# Mutations in a minibinder against tRNA-specific adenosine deaminase 2

Target, tRNA-specific adenosine deaminase 2 from Pancrustacea: MEKKEEFMEAAFEQAREALAAGEVPVGCVFVYRDKVIARGRNSVNETHNATRHAEMNCVDGTLVWCRERGEDHCAVFRNVSVYVTVEPCGMCADALGQLGVSDLVFGCSNDRFGGCGSVVDVPKLYGHQYAIEKGVRAGDAVHLLKEFYKGENPNAPTDKAKRKT

Starting binder: MKELYEYLDFLIEKFGESFERELIEEFKAYAKLNKKNKKAIKNYLKIMKLIFSKHPDEYDDEAEEIFKEIEKIL

Here is the predicted structure of the unmutated complex.
């Protein structure tokens, strides 16, 4: 219980770093054997790469962690718990399932791109077995998103802006 | 896979600055990352189409035909 609160707070630390960097404030950590082994935040704008969601950056960090220690990444991913401040999009929901992660904990829903029930239910669609706990500190996650959009009113190219969570 | 990227580039230009363009750009980047994993690419294609079905405003006969061609490649 106390460790799970610590892991979710570590994800929020990453989300706050994203906010400070002018990115959509989504943060994620991957946990293996009660240790955070990868931290990631949204970095789509700064990398000019649409796949650089917090979860995907944690996947890359986990691969590095495994390589540095001679660990079999397939075995490690199957025992990873994912903590992310916002519901994974469809891309990330499927990627986590392909890797075989053990469970997913997320904060608020992702009403535009959510892949874990809000827009599509990717785990149900493809039979991914990871357990899902949602709504963890959802109010804190919503607060960060509101701060981002309040202070950075999304500017549409030619008056229409599209946001990613 | 070169043909897939050409279809996706056409769609990106077709949609312009929009929700649909962002999703297709994500798909293209994902397909490049997973070019040896056709299952992952096929999975996300289906996910993307389901998302589009919930937001149908920009989907037309031309886009539909291009998605059919993409399905044949994969």
């Amino acid at each position: 219980m106390e460790k799970k609160e610590e892991f979710m707070e570590a994800a929020f630390e990453q989300a706050r770093e994203a906010l400070a960097a002018g990115e959509v404030p989504v943060g994620c950590v991957f946990v293996y054997r009660d240790k955070v082994i990868a931290r990631g935040r949204n970095s789509v704008n700064e990398t000019h790469n649409a796949t650089r969601h917090a979860e995907m950056n944690c996947v890359d960090g986990t691969l590095v962690w495994c390589r540095e220690r001679g660990e079999d990444h397939c075995a490690v991913f199957r025992n990873v718990s994912v903590y992310v401040t916002v519901e994974p999009c469809g891309m990330c929901a499927d990627a986590l399932g392909q890797l075989g992660v053990s469970d997913l904990v997320f904060g608020c829903s992702n009403d535009r791109f959510g892949g874990c029930g809000s827009v599509v239910d990717v785990p149900k669609l493809y039979g991914h077995q990871y357990a899902i706990e949602k709504g963890v500190r959802a109010g804190d996650a919503v607060h960060l998103l509101k701060e981002f959009y309040k202070g950075e009113n999304p500017n549409a190219p030619t008056d229409k802006a599209k946001r990613k969570t | 896979m070169k043909e897939l990227y050409e279809y996706l580039d056409f769609l990106i230009e077709k949609f312009g600055e929009s929700f649909e363009r962002e999703l297709i750009e994500e798909f293209k980047a994902y397909a490049k990352l997973n070019k040896k994993n056709k299952k992952a690419i096929k999975n996300y294609l289906k996910i993307m189409k389901l998302i589009f079905s919930k937001h149908p405003d920009e989907y037309d006969d031309e886009a539909e035909e291009i998605f059919k061609e993409i399905e044949k490649i994969l």

None of these binders was made or assayed; all structures and binding effects are predictions.

## Trial 1: p.Glu26Asp

Binder Glu26, in helix 2, hydrogen-bonded to target His53 and packed against Met91. When introduced into the starting binder, p.Glu26Asp was predicted to impair binding. No reliable pose emerged, and the starting design remained the parent. Aspartate keeps the charge but is one methylene shorter, so it may have lacked the necessary reach.

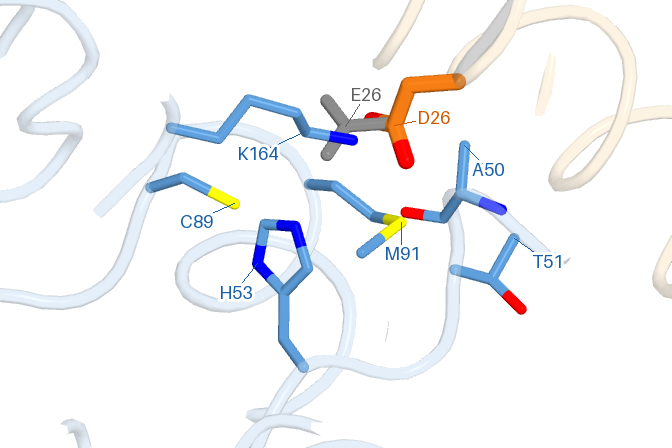
The p.Glu26Asp variant laid onto the parent's pose near target His53 and Met91, with the old side chain gray, the new one orange and target residues blue. These views use one predicted model apiece and draw its polar contacts as dashes; some don't hold up in repeat predictions, and the text doesn't count them.

## Trial 2: p.Ala29Arg

Binder Ala29, in helix 2, grazed target Asn49 and Thr51. The p.Ala29Arg variant was predicted to bind less avidly than the parent. It could not be placed with confidence, perhaps because a long cationic side chain fitted poorly beside this target loop, which includes Arg52.

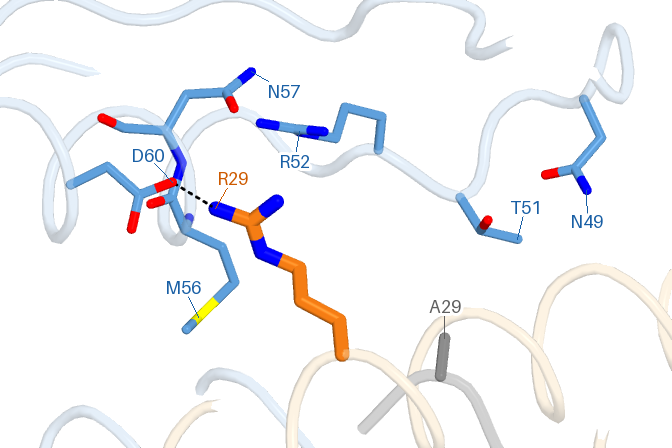
Close-up of p.Ala29Arg with target Asn49, Thr51 and Arg52.

## Trial 3: p.Asn43His and p.Lys54Val

In binder helix 3, Asn43 packed against and hydrogen-bonded to target Asp94 and Tyr126, the latter through a backbone bond, while Lys54 brushed Val119. With p.Asn43His and p.Lys54Val, the binder underperformed the parent in prediction. Its pose was uncertain. A rigid imidazole may have disturbed the bonding at position 43, although neither mutation was tried alone.

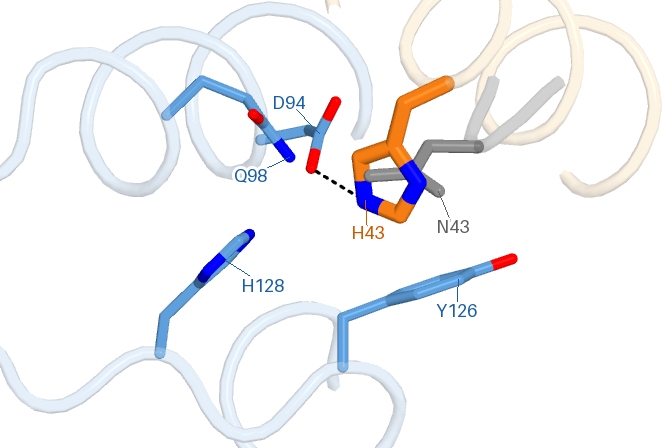
Close-up of p.Asn43His with target Asp94, Gln98 and Tyr126.

## Trial 4: p.Glu17Arg and p.Tyr30Phe

Binder Glu17 lay in a loop without persistent target contact, and Tyr30, in helix 2, rested on target Met91. Carrying p.Glu17Arg and p.Tyr30Phe, the binder was expected to engage the target less readily. No dependable pose was found, so the contacts could not distinguish the charge reversal from the loss of the hydroxyl.

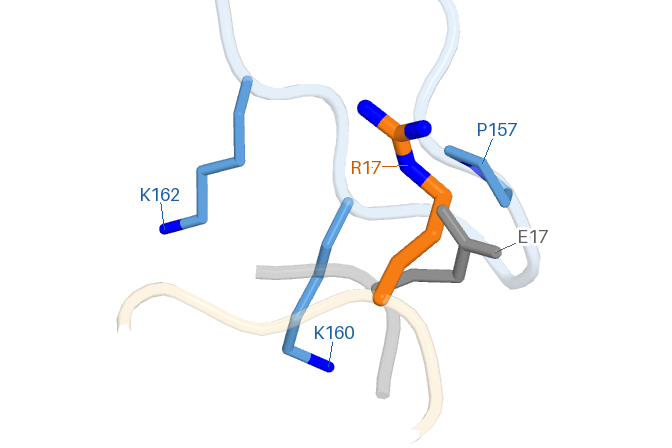
The p.Glu17Arg mutation, with the variant laid onto the parent's pose, and target Pro157, Lys160 and Lys162.

## Trial 5: p.Leu23Phe and p.Glu26Asp

In binder helix 2, Leu23 packed against target Phe113, and Glu26 contacted His53 and Met91. Upon p.Leu23Phe and p.Glu26Asp, the complex was predicted to form less readily. The pose was again unresolved. The aspartate had been unfavorable alone, and the added aromatic ring did not rescue it.

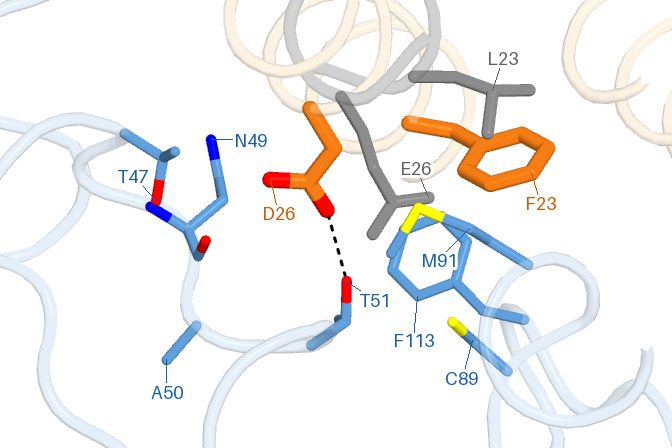
Close-up of p.Glu26Asp and p.Leu23Phe with target Ala50, Met91 and Phe113.

## Trial 6: p.Glu17Asp and p.Glu26Asp

Binder Glu17 had no lasting target partner, whereas Glu26 bonded to target His53. Introduced together, p.Glu17Asp and p.Glu26Asp impaired predicted binding. No convincing pose resulted. Both charges were conserved, and shortening residue 26 was probably sufficient to explain the loss.

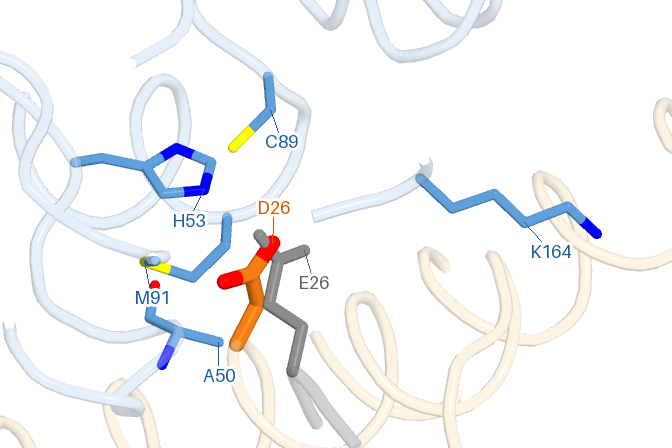
Close-up of p.Glu26Asp with target Ala50, His53 and Met91.

## Trial 7: p.Asn43Arg and p.Ile51Tyr

In binder helix 3, Asn43 bonded to target Asp94 and Tyr126, and Ile51 packed against Val119 and Val120. The variant with p.Asn43Arg and p.Ile51Tyr was predicted to bind more avidly, and it became the parent.

Arg43 formed a salt bridge with target Asp94, hydrogen-bonded to Gln98 and retained the Tyr126 contacts. Tyr51 kept both valines while packing against target Gly90 and Phe113 and hydrogen-bonding to their backbones. Elsewhere, binder Glu26 settled against target Ala50, and binder Leu50 lost target Leu125. Charge pairing and a hydroxyl-tipped ring able to reach the backbone could each have contributed.

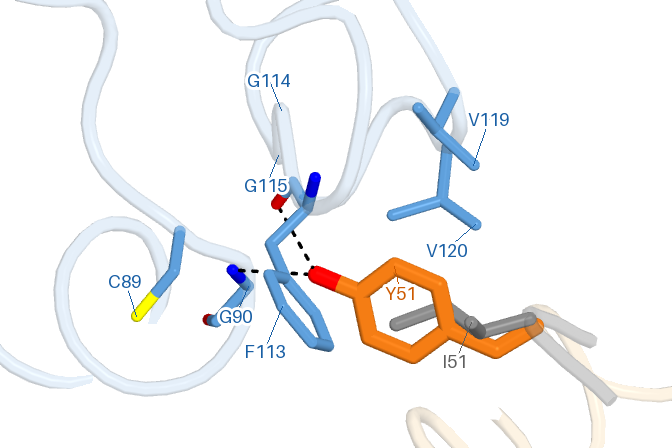
Close-up of p.Ile51Tyr with target Gly90, Phe113, Val119 and Val120.

## Trial 8: p.Glu26Arg and p.Arg43Lys

Binder Glu26 now rested on target Ala50, and Arg43 engaged Asp94, Gln98 and Tyr126. The binder with p.Glu26Arg and p.Arg43Lys was computed to underperform the parent. It had no reliable pose. Lysine lacks the broad hydrogen-bonding guanidinium group, and arginine at 26 may have been unwelcome near target His53; either could have been responsible.

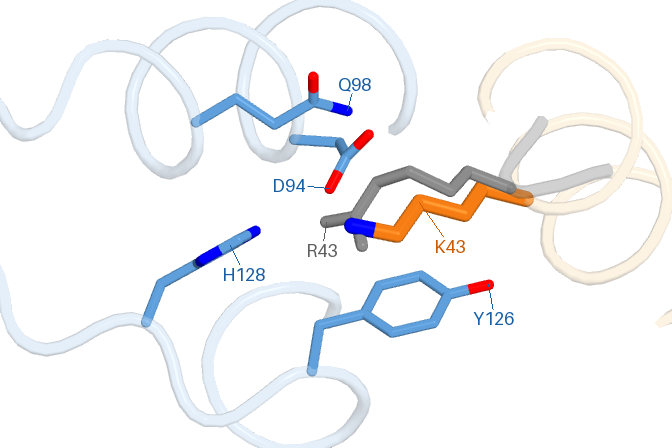
Close-up of p.Arg43Lys with target Asp94, Gln98 and Tyr126.

## Trial 9: p.Glu26Gln and p.Leu33Glu

In binder helix 2, Glu26 packed against target Ala50, and Leu33 against Thr51. With p.Glu26Gln and p.Leu33Glu, the binder was predicted to engage the target more readily, and both were carried forward.

Gln26 kept Ala50 and hydrogen-bonded to target His53. Glu33 still packed against Thr51, while adding hydrogen bonds to Asn49 and Thr51 and a salt bridge with Arg52. A carboxylate plausibly suited this polar loop better than leucine, although the two mutations were not separated.

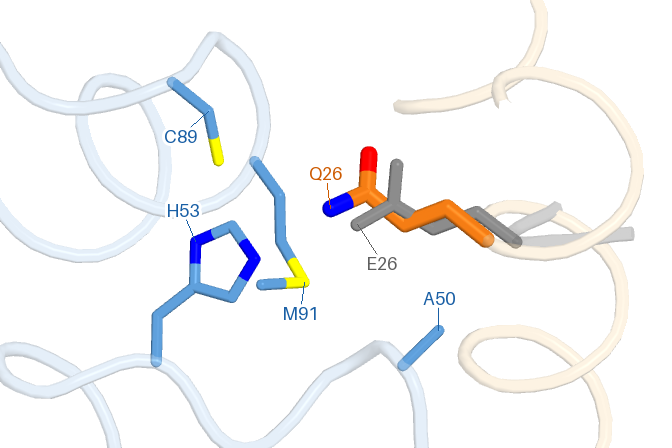
Close-up of p.Glu26Gln with target Ala50, His53 and Met91.

## Trial 10: p.Phe19Ile and p.Leu50Glu

Binder Phe19, in helix 2, lay against target Arg112 and Phe113; Leu50, in helix 3, touched Val120. Upon p.Phe19Ile and p.Leu50Glu, the complex was expected to form about as readily, and the parent was retained. Ile19 kept only Phe113, whereas Glu50 touched both Val120 and Leu125. Binder Gln26 lost target Ala50 and His53, and binder Glu33 lost its hydrogen bond to Thr51. Gains and losses may have offset each other.

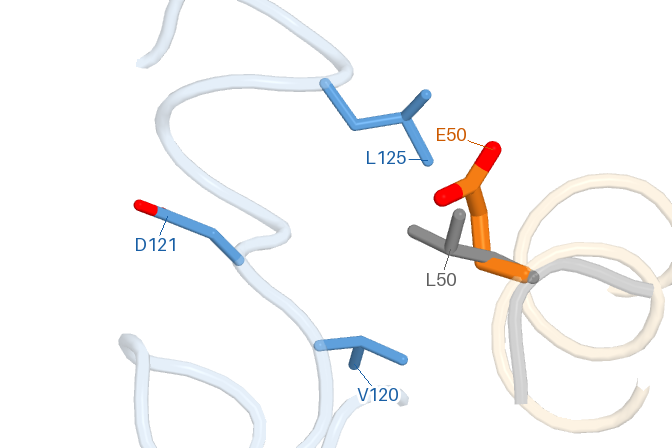
Close-up of p.Leu50Glu with target Val120, Asp121 and Leu125.

## Trial 11: p.Glu22Asp and p.Tyr51Met

Binder Glu22, in helix 2, formed a salt bridge with target Arg112 and touched Phe113, while Tyr51 bonded to the Gly90 and Phe113 backbones. When introduced, p.Glu22Asp and p.Tyr51Met were predicted to impair binding.

Asp22 preserved both of its contacts. Met51 packed against target Phe113, Val119 and Val120 but lost Gly90 and the hydrogen bonds, making the missing tyrosine the likelier cause. Binder Lys46 also lost target Tyr126, and binder Leu50 moved from Val120 to Leu125.

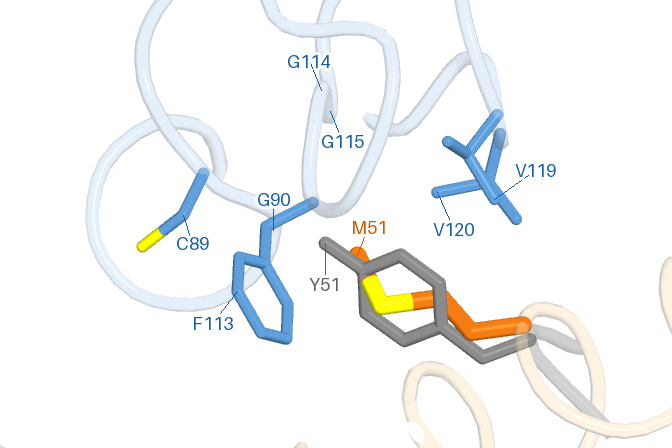
Close-up of p.Tyr51Met with target Gly90, Phe113, Val119 and Val120.

## Trial 12: p.Lys36Asn and p.Lys68Glu

Neither binder Lys36, in a loop, nor Lys68, in helix 4, contacted the target consistently. The variant with p.Lys36Asn and p.Lys68Glu was expected to bind about as well as the parent and was not adopted. Both replacements stayed clear of the interface, which probably explained the tolerance.

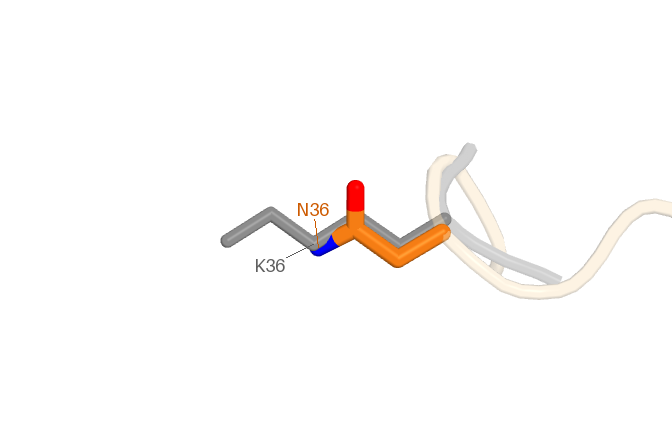
Close-up of p.Lys36Asn, with no target residue near enough to draw.

## Trial 13: p.Lys68Glu

Binder Lys68 lay away from the target. With p.Lys68Glu alone, the binder performed like the parent in prediction, and the lysine was kept. Glu68 gained no stable contact, suggesting that charge mattered little here.

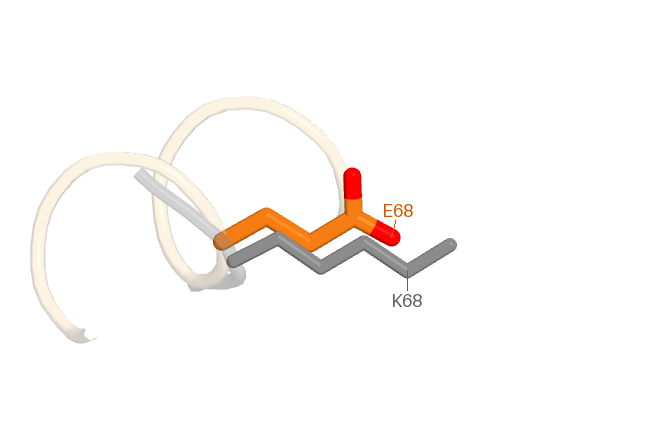
Close-up of p.Lys68Glu, with no target residue close enough to appear.

## Trial 14: p.Tyr44Phe

Binder Tyr44, in helix 3, packed against target Met91. Carrying p.Tyr44Phe, the binder was expected to engage the target more readily, and it became the parent. Phe44 kept Met91, while binder Leu23 loosened from target Phe113. No new contact explained the gain, but removing a hydroxyl with no target partner may have lowered the cost of burial beside the nonpolar methionine.

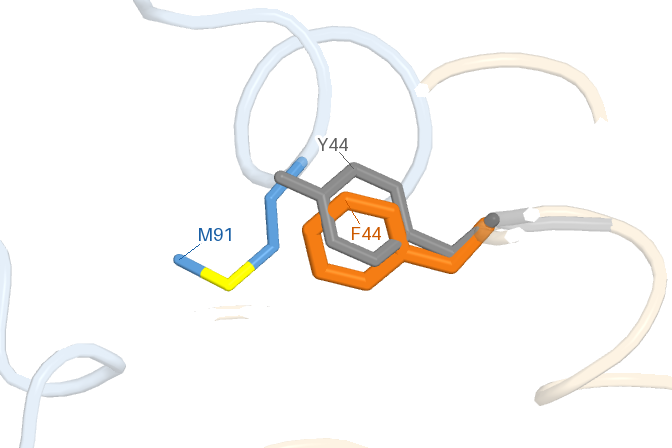
Close-up of p.Tyr44Phe with target Met91.

## Trial 15: p.Gln26Asn and p.Glu33Pro

Binder Gln26 hydrogen-bonded to target His53 and the Ala50 backbone and packed against Ala50 and Met91. Binder Glu33 engaged Asn49, Thr51 and Arg52. Upon p.Gln26Asn and p.Glu33Pro, the complex was predicted to form far less readily.

The pose shifted: Asn26 only skimmed Ala50 and Met91, and Pro33 had no steady partner. Asparagine, like aspartate, was probably too short, while proline removed the carboxylate and may have distorted helix 2.

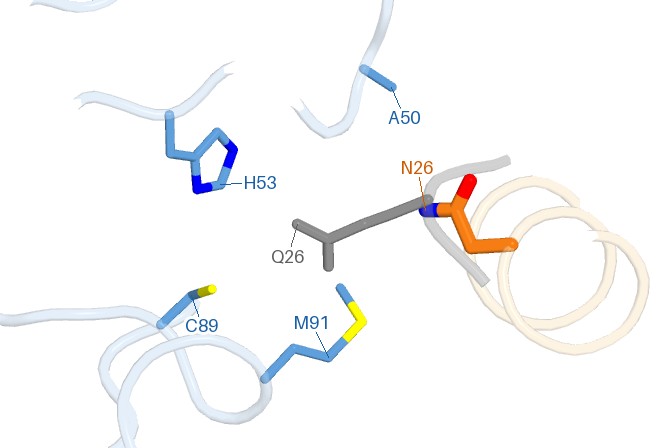
Close-up of p.Gln26Asn with target Ala50, His53 and Met91.

## Trial 16: p.Leu23Phe and p.Lys46Arg

Binder Leu23 lightly touched target Phe113, and Lys46, in helix 3, packed against Leu125 and Tyr126. Introducing p.Leu23Phe and p.Lys46Arg impaired computed binding. Nevertheless, Phe23 packed against Phe113, Arg46 kept both partners, and binder Phe19 gained contact with target Arg112. The contacts did not account for the decline.

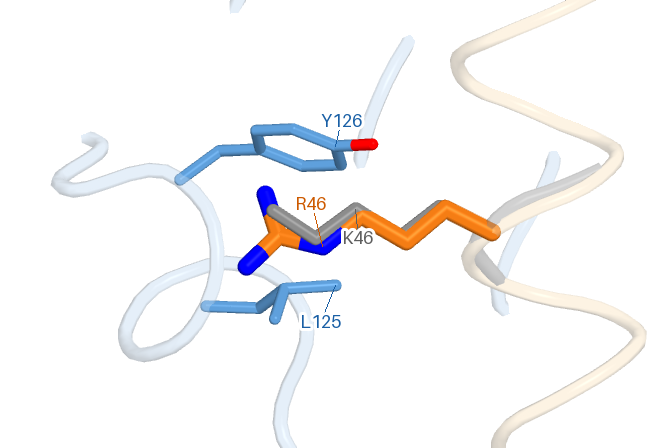
Close-up of p.Lys46Arg with target Leu125 and Tyr126.

## Trial 17: p.Gln26Trp and p.Glu58Arg

Binder Gln26 contacted target Ala50, His53 and Met91, whereas Glu58, in helix 4, had no regular partner. The variant with p.Gln26Trp and p.Glu58Arg was predicted to bind about as well as the parent, which was retained.

Trp26 exchanged the hydrogen bonds for packing across target Ala50, Cys89, Met91 and Phe113, and Arg58 stayed off the interface. Binder Leu23 and Leu50 gained packing, while Glu33 lost its bond to target Thr51 and Tyr51 its packing against Gly90. Broader nonpolar contact may have compensated for the lost bonds.

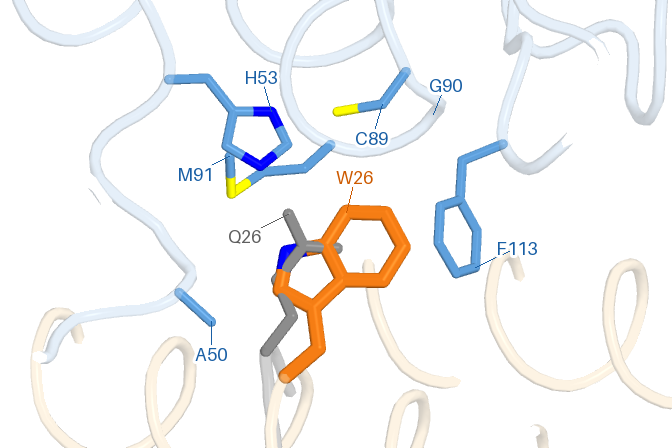
Close-up of p.Gln26Trp with target Ala50, Cys89, Met91 and Phe113.

## Trial 18: p.Ala40Leu and p.Leu50Glu

In binder helix 3, Ala40 had no persistent target contact, and Leu50 touched target Val120. The binder with p.Ala40Leu and p.Leu50Glu was predicted to outperform the parent and replaced it.

Leu40 grazed target Gln98, Glu50 packed against Val120 and Leu125, and binder Phe19 contacted target Arg112. Glutamate's methylenes may have supplied packing while its charge stayed solvated. Because p.Leu50Glu had brought no net gain alongside p.Phe19Ile, its own contribution remained uncertain.

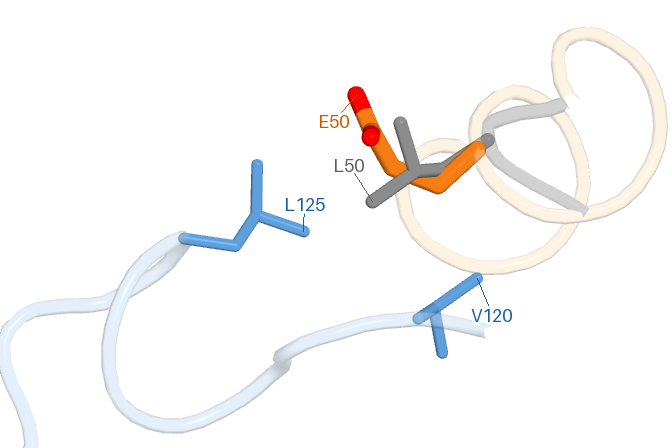
Close-up of p.Leu50Glu with target Val120 and Leu125.

## Trial 19: p.Phe19Ile and p.Ile24His

In binder helix 2, Phe19 packed against target Arg112 and Phe113, while Ile24 made no stable target contact. With p.Phe19Ile and p.Ile24His, the binder was expected to engage the target far less readily. No trustworthy pose remained. Ile19 had been tolerated in trial 10, so His24 may have disrupted the binder's own packing, although it was not tried alone.

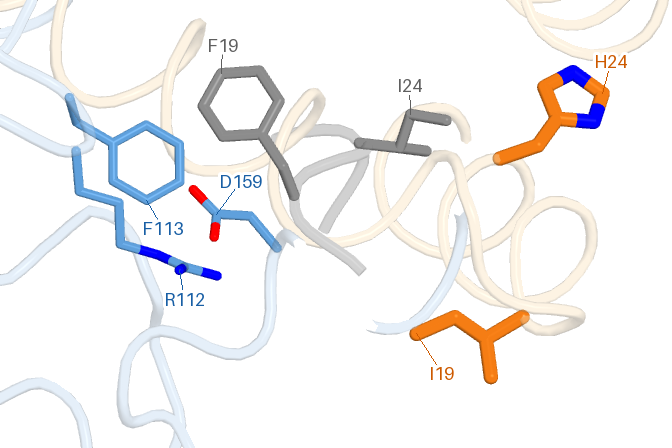
The variant with p.Phe19Ile and p.Ile24His laid onto the parent's pose, with target Arg112, Phe113 and Asp159.

## Resulting design

The trial 18 variant was the best overall, with a confidently modelled interface and far better predicted binding than the starting design. It carried p.Glu26Gln, p.Leu33Glu, p.Ala40Leu, p.Asn43Arg, p.Tyr44Phe, p.Leu50Glu and p.Ile51Tyr.

Final binder: MKELYEYLDFLIEKFGESFERELIEQFKAYAKENKKNKKLIKRFLKIMKEYFSKHPDEYDDEAEEIFKEIEKIL

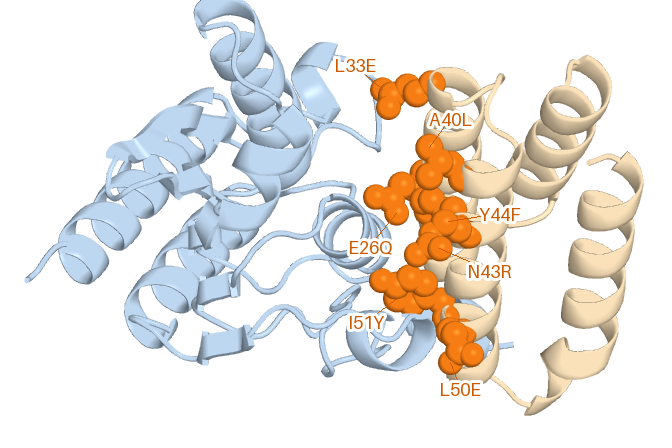
The final complex, with the target pale blue, the binder pale orange and side chains that differ from the start shown as orange spheres.

## What the predictions favored

On binder helix 2, the predictions favored Phe19 and an acidic residue 22 against target Arg112 and Phe113, Tyr30 against Thr51 and Met91, and Glu33 at the polar Asn49–Arg52 loop. Position 26 appeared to need reach toward target Ala50 and Met91, supplied by hydrogen-bonding glutamine or, comparably, by bulky tryptophan.

On helix 3, they favored Arg43 opposite target Asp94, a nonpolar ring at 44 against Met91, and Tyr51 bonding to the Gly90 and Phe113 backbones. Binder Lys46, Ile47 and Glu50 completed the packing against the target's Val120–Tyr126 stretch, with Leu40 at the rim.

The clearest choices to avoid were aspartate at binder position 26 and arginine at 29. Asn26, Arg26, Pro33, His24, His43, Lys43 and Met51 were also suspect, as were Arg17 with Phe30 and Phe23 with Arg46, but all appeared only in double mutants. Changes away from the interface at 36 and 68 offered no predicted benefit.